# Designing a minibinder against an HPF/RaiA family protein

The target was an HPF/RaiA family ribosome-associated protein from Myxococcia.

Target sequence: MKLTIRARRLELSPELRAQLQRRLDFALGRLATAIRAVDVTIVDTNGPRGGEDKQCRIQVRGPAINEIVIEHVGTDVLSTVSLAAERAGRAVARSLSRRRAFAPALAT

Starting binder: MKTFKEALEELAEEFKKDPSEFSKQVADYISYILNKGEKEGIEKLKNFAEFYAEEKGKNTKAYKKIMKILKKFEQ

Folding the sequences together gives this model.
């Protein structure tokens, strides 16, 4: 599983980047055999104005799943990415369950 | 003495007793760590300890147990 985290119009401290990686691993790590790549993009849309101005997009790709895209907007980076990661994990798990239903002979 | 695997198995069973969604997710994540082998499992447990401290705090029984496991096997 290859994980890429990109930020636009904001800086991710090494500490915040490590926190984001831990959250993504907690949500997606157990699904890693089905995931080839996870791309996380975080954008600050309002800058100094504040509010719900952190946009997170998580794109998950893998050989056993259709491409999954999660978008979420929030007020701070850590909570916004954490919620998006949880949604991404549920989406991957649902995709894998549907795939097992279509190939029961392989799973016996 | 307990092995690293036995210590994690006990930890996962403790989380399984709590019906909350968070505790179920933690138990699943510990089971995932168990399947990585001891060297990678220890590294994953270190990262998980930091996550757990952020989420639930360092003054919890679970965090203290995780740190005891790490101190014993983190050679």
């Amino acid at each position: 599983m290859k994980l890429t985290i990109r930020a636009r119009r904001l800086e991710l401290s090494p500490e915040l980047r490590a926190q984001l990686q831990r959250r993504l691993d907690f949500a997606l790590g157990r699904l890693a055999t089905a995931i080839r790549a996870v791309d996380v993009t975080i954008v600050d849309t309002n800058g100094p104005r504040g509010g719900e101005d952190k946009q997170c997009r998580i794109q998950v790709r893998g050989p056993a799943i259709n491409e999954i895209v999660i978008e979420h907007v929030g007020t701070d980076v850590l909570s916004t990415v954490s919620l998006a990661a949880e949604r991404a994990g549920r989406a991957v798990a649902r995709s894998l369950s549907r795939r097992r239903a279509f190939a029961p002979a392989l799973a016996t | 003495m307990k092995t690293f695997k036995e210590a994690l198995e006990e930890l996962a069973e403790e989380f399984k007793k709590d019906p909350s969604e968070f505790s179920k997710q933690v138990a699943d994540y510990i089971s995932y760590i168990l399947n990585k082998g001891e060297k990678e499992g220890i590294e994953k447990l270190k990262n998980f300890a930091e996550f757990y401290a952020e989420e639930k705090g360092k003054n919890t029984k679970a965090y203290k147990k995780i740190m005891k496991i790490l101190k014993k096997f983190e050679q």

Every structure and every shift in binding described here came from computation, not from experiment.

1. The first mutant combined Y29->N and F51->Y, and it was predicted to impair binding relative to the starting baseline. On binder helix 2, Y29 had hydrogen-bonded to target D25 and rested against D25 and F26, whereas the shorter asparagine reached only F26. On helix 3, Y51 kept the phenylalanine's partners, but K44 lost its salt bridge to target D25. Letting go of that aspartate may explain the setback.

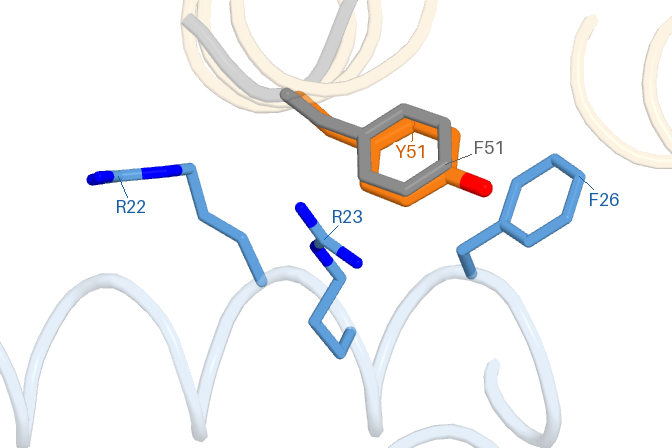
F51->Y beside target R22, R23 and F26, with the old side chain gray, the new one orange and target residues blue. Here and below, any dashes link polar atoms that lie close in one sampled model; the discussion ignores those that don't recur across predictions.

2. With V26->L, F51->Q and E55->H, computed binding went down. Binder L26 still touched target F26, but Q51 lacked the ring's contact with target R22. H55 traded a salt bridge with target R23 for a hydrogen bond to E86, and binder E54 lost its bridge to R22. New contacts from binder Y32 and N47 apparently did not compensate.

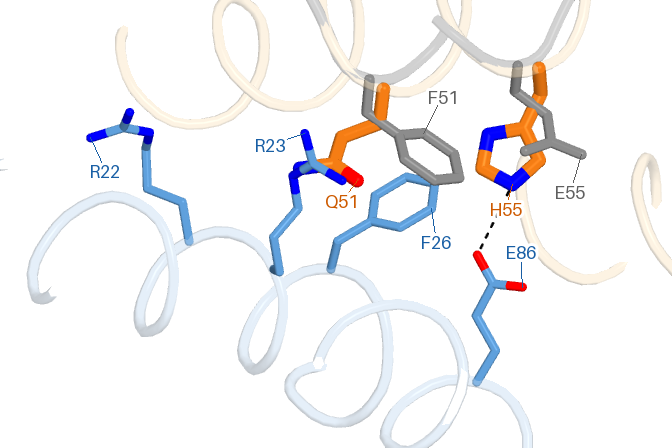
F51->Q and E55->H near target R22, R23, F26 and E86, with the old binder overlaid on the new pose.

3. N47->I, E50->Q and E54->L made the modelled interface deteriorate sharply. All three original helix 3 residues had touched target R22, and E54 had formed salt bridges with both R22 and R23. The mutant could not be placed reliably, perhaps because those arginines lost several polar neighbours at once.

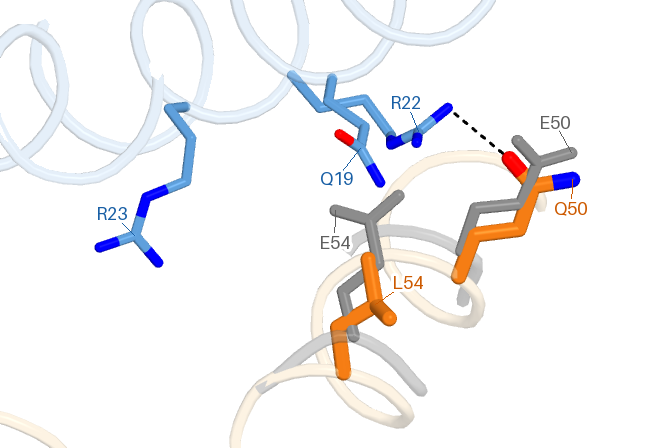
E54->L and E50->Q with target Q19, R22 and R23.

4. Pairing F22->K with F51->M left computed binding about level, so the baseline stayed. Binder F22 had leaned on target F26, while the lysine found no lasting partner. Methionine kept position 51 against target R23 and F26, suggesting that a flexible hydrophobic chain could cover much of the ring's role.

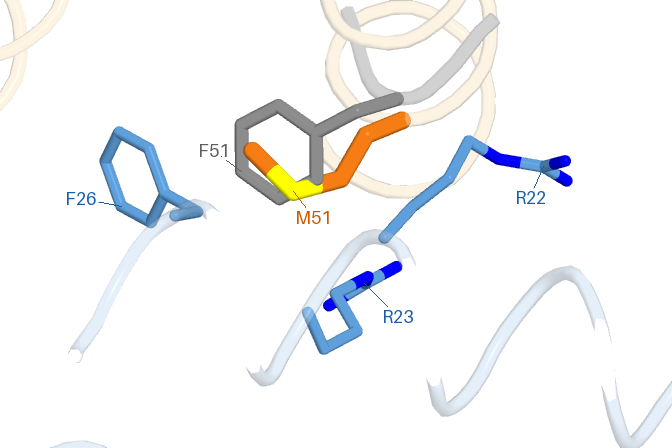
F51->M with target R22, R23 and F26.

5. The mutant carrying F48->M and E55->L came out far behind in the prediction. Binder F48 had sat against target F26, and E55 had paired with target R23. An aromatic contact and a charge went together, and without a dependable pose their effects could not be separated.

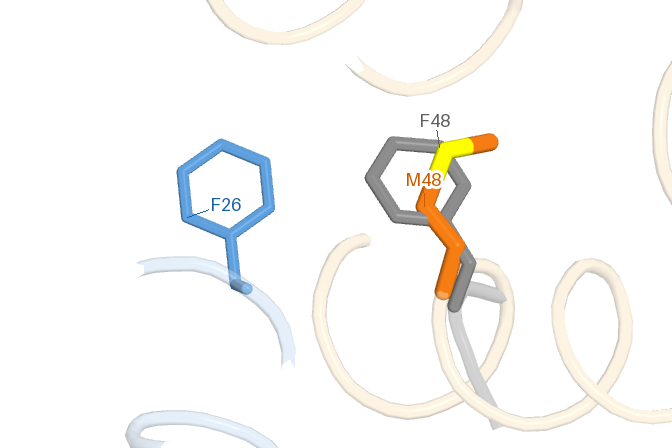
F48->M next to target F26.

6. Y32->E with N47->W was predicted to diminish binding greatly. Binder Y32 had lain over target G29 and R30, hydrogen-bonding to the glycine backbone, while N47 had touched target R22. No clear binding mode remained. Glycine leaves a flat patch on a helix, which plausibly suited a ring better than a carboxylate, though the bulky tryptophan may also have hurt.

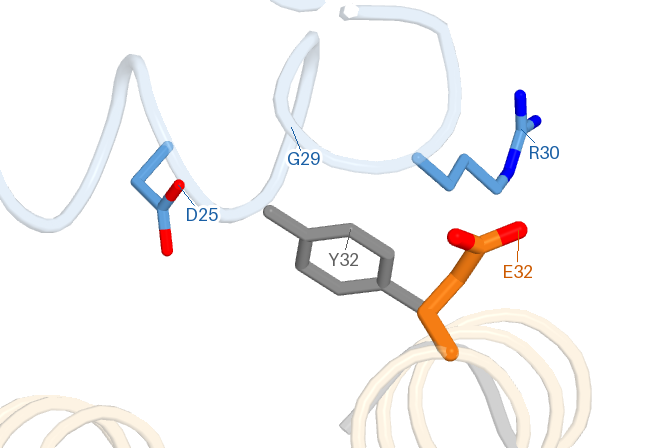
Y32->E near target D25, G29 and R30, with the mutant overlaid on the earlier pose.

7. After F22->H and E55->Y, the modelled interface deteriorated. Histidine only grazed target F26, where phenylalanine had made fuller contact, and tyrosine offered no steady replacement for the salt bridge to target R23. Since mutant 4 had tolerated losing F22, the missing charge at binder position 55 seemed the likelier cause.

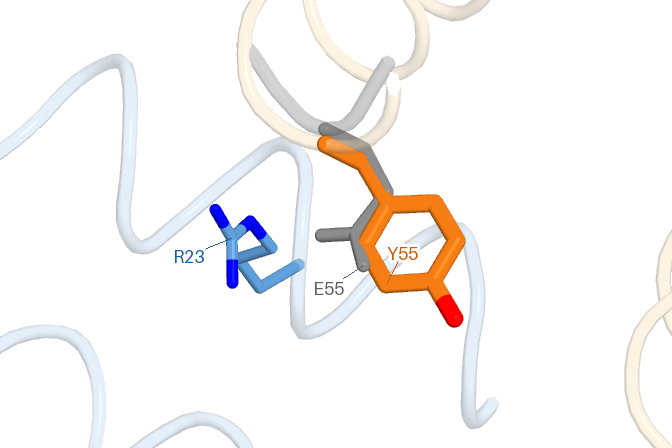
E55->Y beside target R23.

8. Computed binding fell steeply with E50->D and F51->N. Binder E50 had touched target R22, and F51 had spanned target R22, R23 and F26. The mutant's placement was uncertain, but a small polar asparagine would be expected to cover that broad surface poorly.

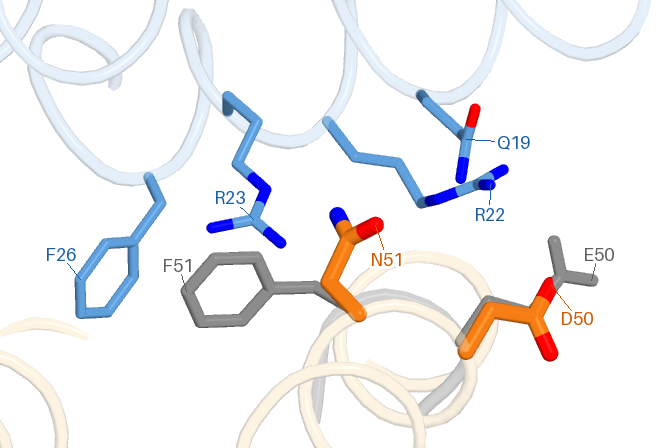
F51->N and E50->D, superimposed on the earlier pose, with target Q19, R22, R23 and F26.

9. M1->P and Q25->D were predicted to boost binding, and both entered the baseline. Binder position 1, in a loop, had no stable target contact before or after. On helix 2, the new aspartate kept glutamine's contact with target F26 and added salt bridges to target R30 and R90. These probably drove the gain, outweighing repulsion from nearby target E86.

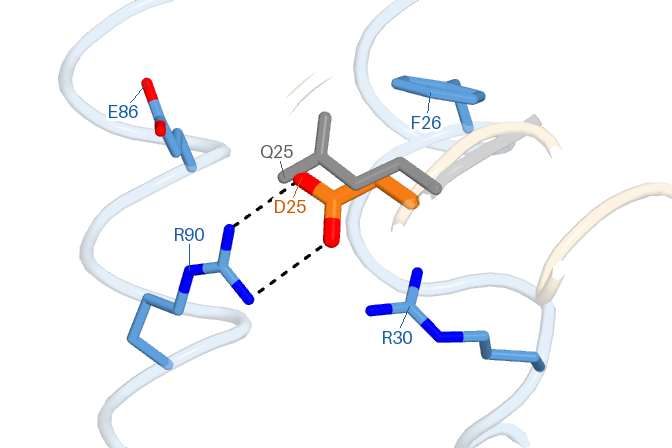
Q25->D among target F26, R30, E86 and R90.

10. V26->E, Y32->N and F51->L came out far behind the new baseline in the prediction. Binder V26 and F51 had both met target F26, and Y32 had covered target G29 and R30. No trustworthy pose emerged. Putting a charge beside the target's phenylalanine while removing two rings probably disrupted the hydrophobic centre of the interface.

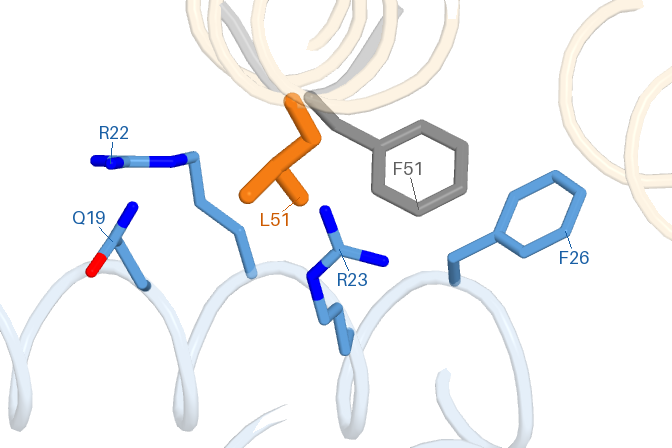
F51->L, overlaid on the earlier pose, with target Q19, R22, R23 and F26.

11. Together, K44->V, N47->Q and E54->D were predicted to impair binding. Valine gave up the lysine's salt bridge to target D25, and position 47 still only brushed target R22. The shorter D54 kept a bridge to R22 but no longer reached target R23 or Q19. The lost charge pairs offered a plausible explanation.

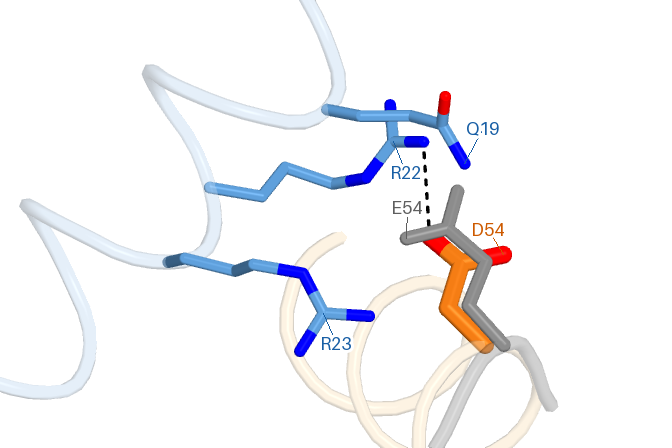
E54->D with target Q19, R22 and R23.

12. The modelled interface deteriorated severely with E50->W, E54->Y and E55->W. In the baseline, these glutamates had formed salt bridges with target R22, R23 or both. Large aromatics removed those charges and may have crowded the face of helix 3, although the pose was too uncertain to tell.

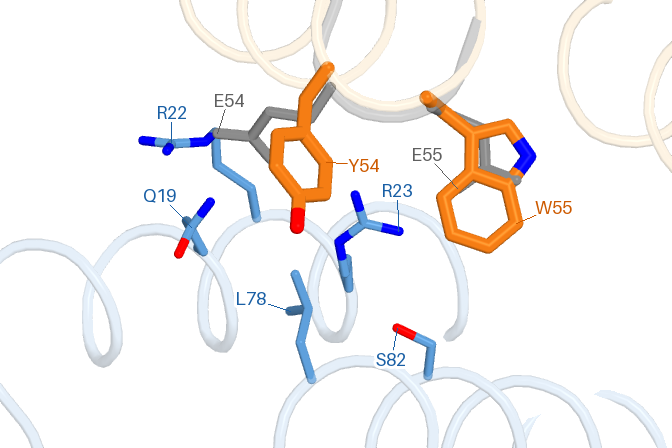
E54->Y and E55->W, superimposed on the earlier pose, near target Q19, R22, R23, L78 and S82.

13. With V26->A and D28->L, computed binding went up, and both substitutions were carried forward. Alanine still touched target F26. Binder D28 had only skimmed target R30, whereas leucine settled against it, and binder E54 gained contact with target R23. Arginine has a long hydrocarbon stem, which may explain why leucine suited a spot beside a positive residue.

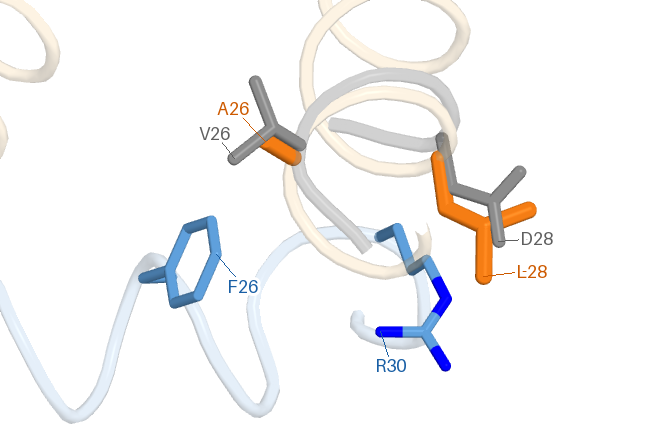
V26->A and D28->L with target F26 and R30.

14. E21->P and L34->A made little difference to predicted binding, and neither was kept. Binder E21 had formed a salt bridge with target R90, which proline scarcely reached, while position 34 had no steady target contact in either form. That bridge therefore looked dispensable.

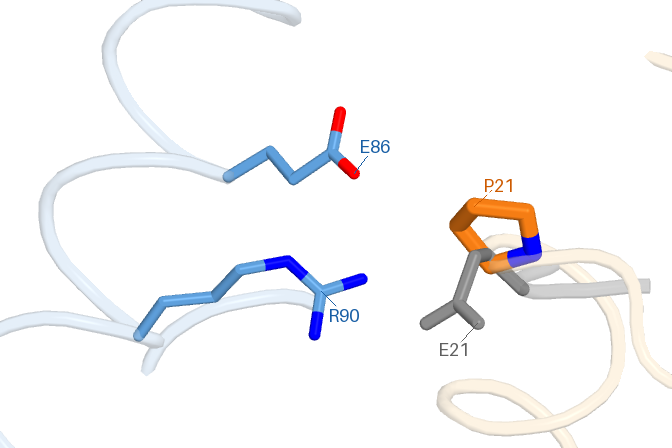
E21->P near target E86 and R90.

15. The mutant with E21->L, E54->A and E55->R came out ahead in the prediction and became the baseline. L21 lay against target R90 in place of the salt bridge, and A54 gave up the bridges to target R22 and R23. R55 paired with target E86, despite sitting near the like charge of R23. Binder A26 lost contact with target F26, as did E50 and F51 with target R22. The new leucine contact and charge pair may have outweighed these losses, but the contacts did not fully explain the gain.

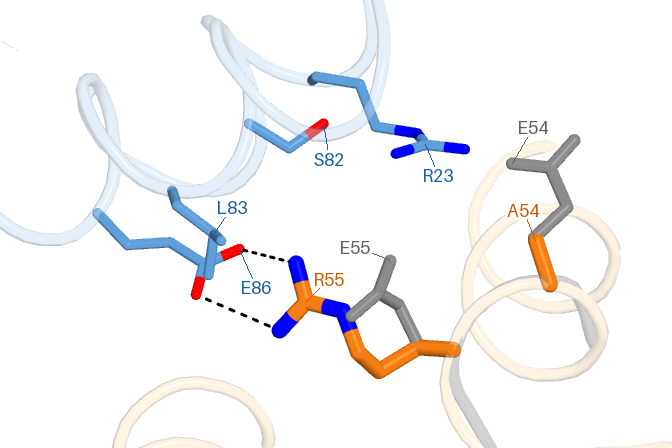
E54->A and E55->R near target R23, S82, L83 and E86, with the old binder overlaid on the new pose.

16. N47->Y, F48->M and F51->G were predicted to impair binding severely. Binder N47 had touched target R22, and both phenylalanines had pressed on target F26, with F51 also meeting R23. The mutant found no convincing placement, possibly because glycine and methionine left the target's ring poorly enclosed.

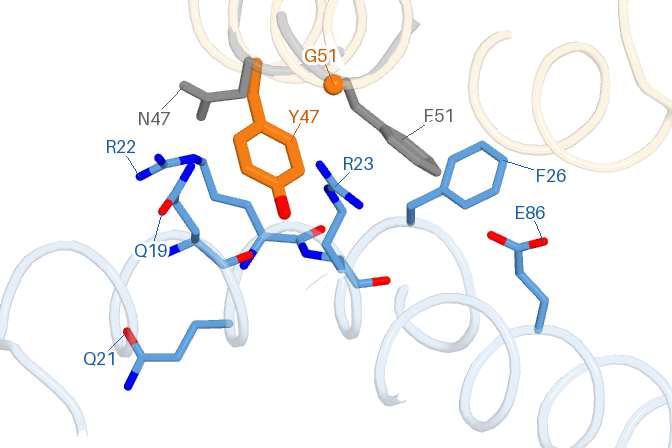
N47->Y and F51->G, overlaid on the earlier pose, with target residues including R22, R23 and F26.

17. Computed binding dropped far below the baseline with L21->Y, Y32->Q and R55->L. The original residues had engaged target R90, the G29 and R30 patch, and E86, respectively. No reliable new contacts could be read, but the outcome echoed earlier mutants that removed binder Y32 or left position 55 uncharged.

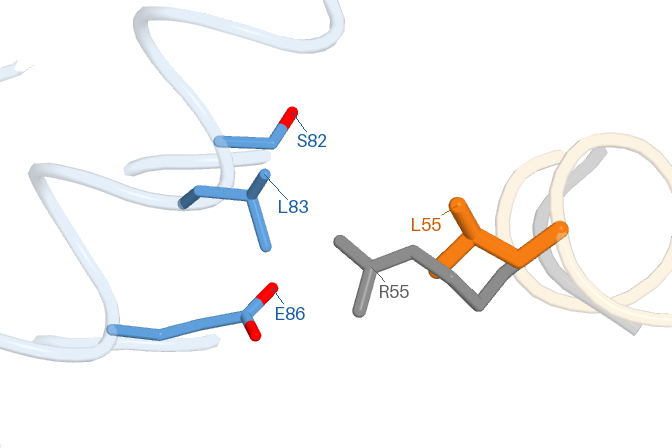
R55->L, superimposed on the earlier pose, with target S82, L83 and E86.

18. L21->Q and F51->W caused a large deterioration in the modelled interface. Binder L21 had rested on target R90, and F51 on target R23 and F26. The mutant had no well-defined pose. Tryptophan may have been the wrong shape for this site, though the glutamine could have shared the blame.

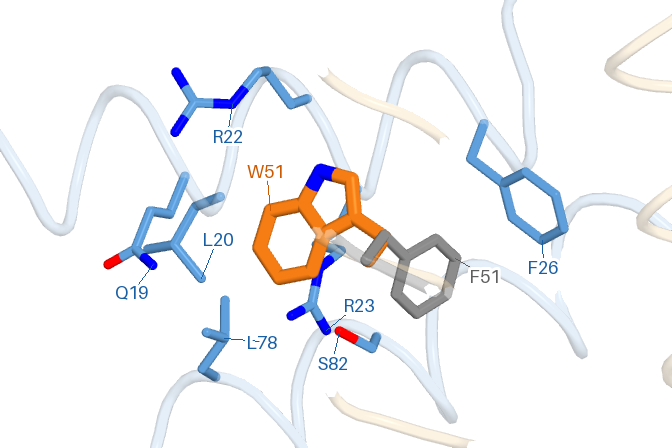
F51->W, overlaid on the earlier pose, with target residues including R22, R23 and F26.

The best design overall was mutant 15, which came out far ahead of the start in the prediction and had a confidently modelled interface. It carried M1->P, E21->L, Q25->D, V26->A, D28->L, E54->A and E55->R.

Final binder: PKTFKEALEELAEEFKKDPSLFSKDAALYISYILNKGEKEGIEKLKNFAEFYAARKGKNTKAYKKIMKILKKFEQ

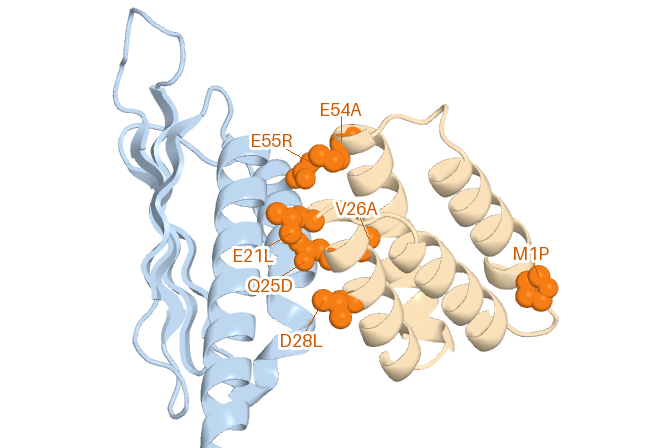
The final complex, with the target pale blue, the binder pale orange and side chains that differ from the start as orange spheres.

What did this target want from a binder? Substitutions always came in groups, so lessons about single positions remain inferences. The predictions favored an aromatic cluster around target F26, built from binder F22, Y29, F48 and F51, with Y32 covering target G29 and R30. Binder F22 looked the most expendable of these. At position 51, methionine was tolerated, but every mutant with another replacement fell behind, as did every mutant lacking Y32.

Around that centre, the predictions favored a few well-placed charges on the binder: aspartate at 25 near target R90 and R30, lysine at 44 joining Y29 at target D25, and arginine at 55 facing target E86. The target's arginines did not all need acidic partners, since leucines at binder positions 21 and 28 and alanine at 54 appeared in improved designs. The changes to avoid, by these predictions, were replacing Y32 with a non-aromatic polar residue, making position 51 tiny, polar or oversized, leaving position 55 uncharged, and loading helix 3 with bulky aromatics in place of its glutamates.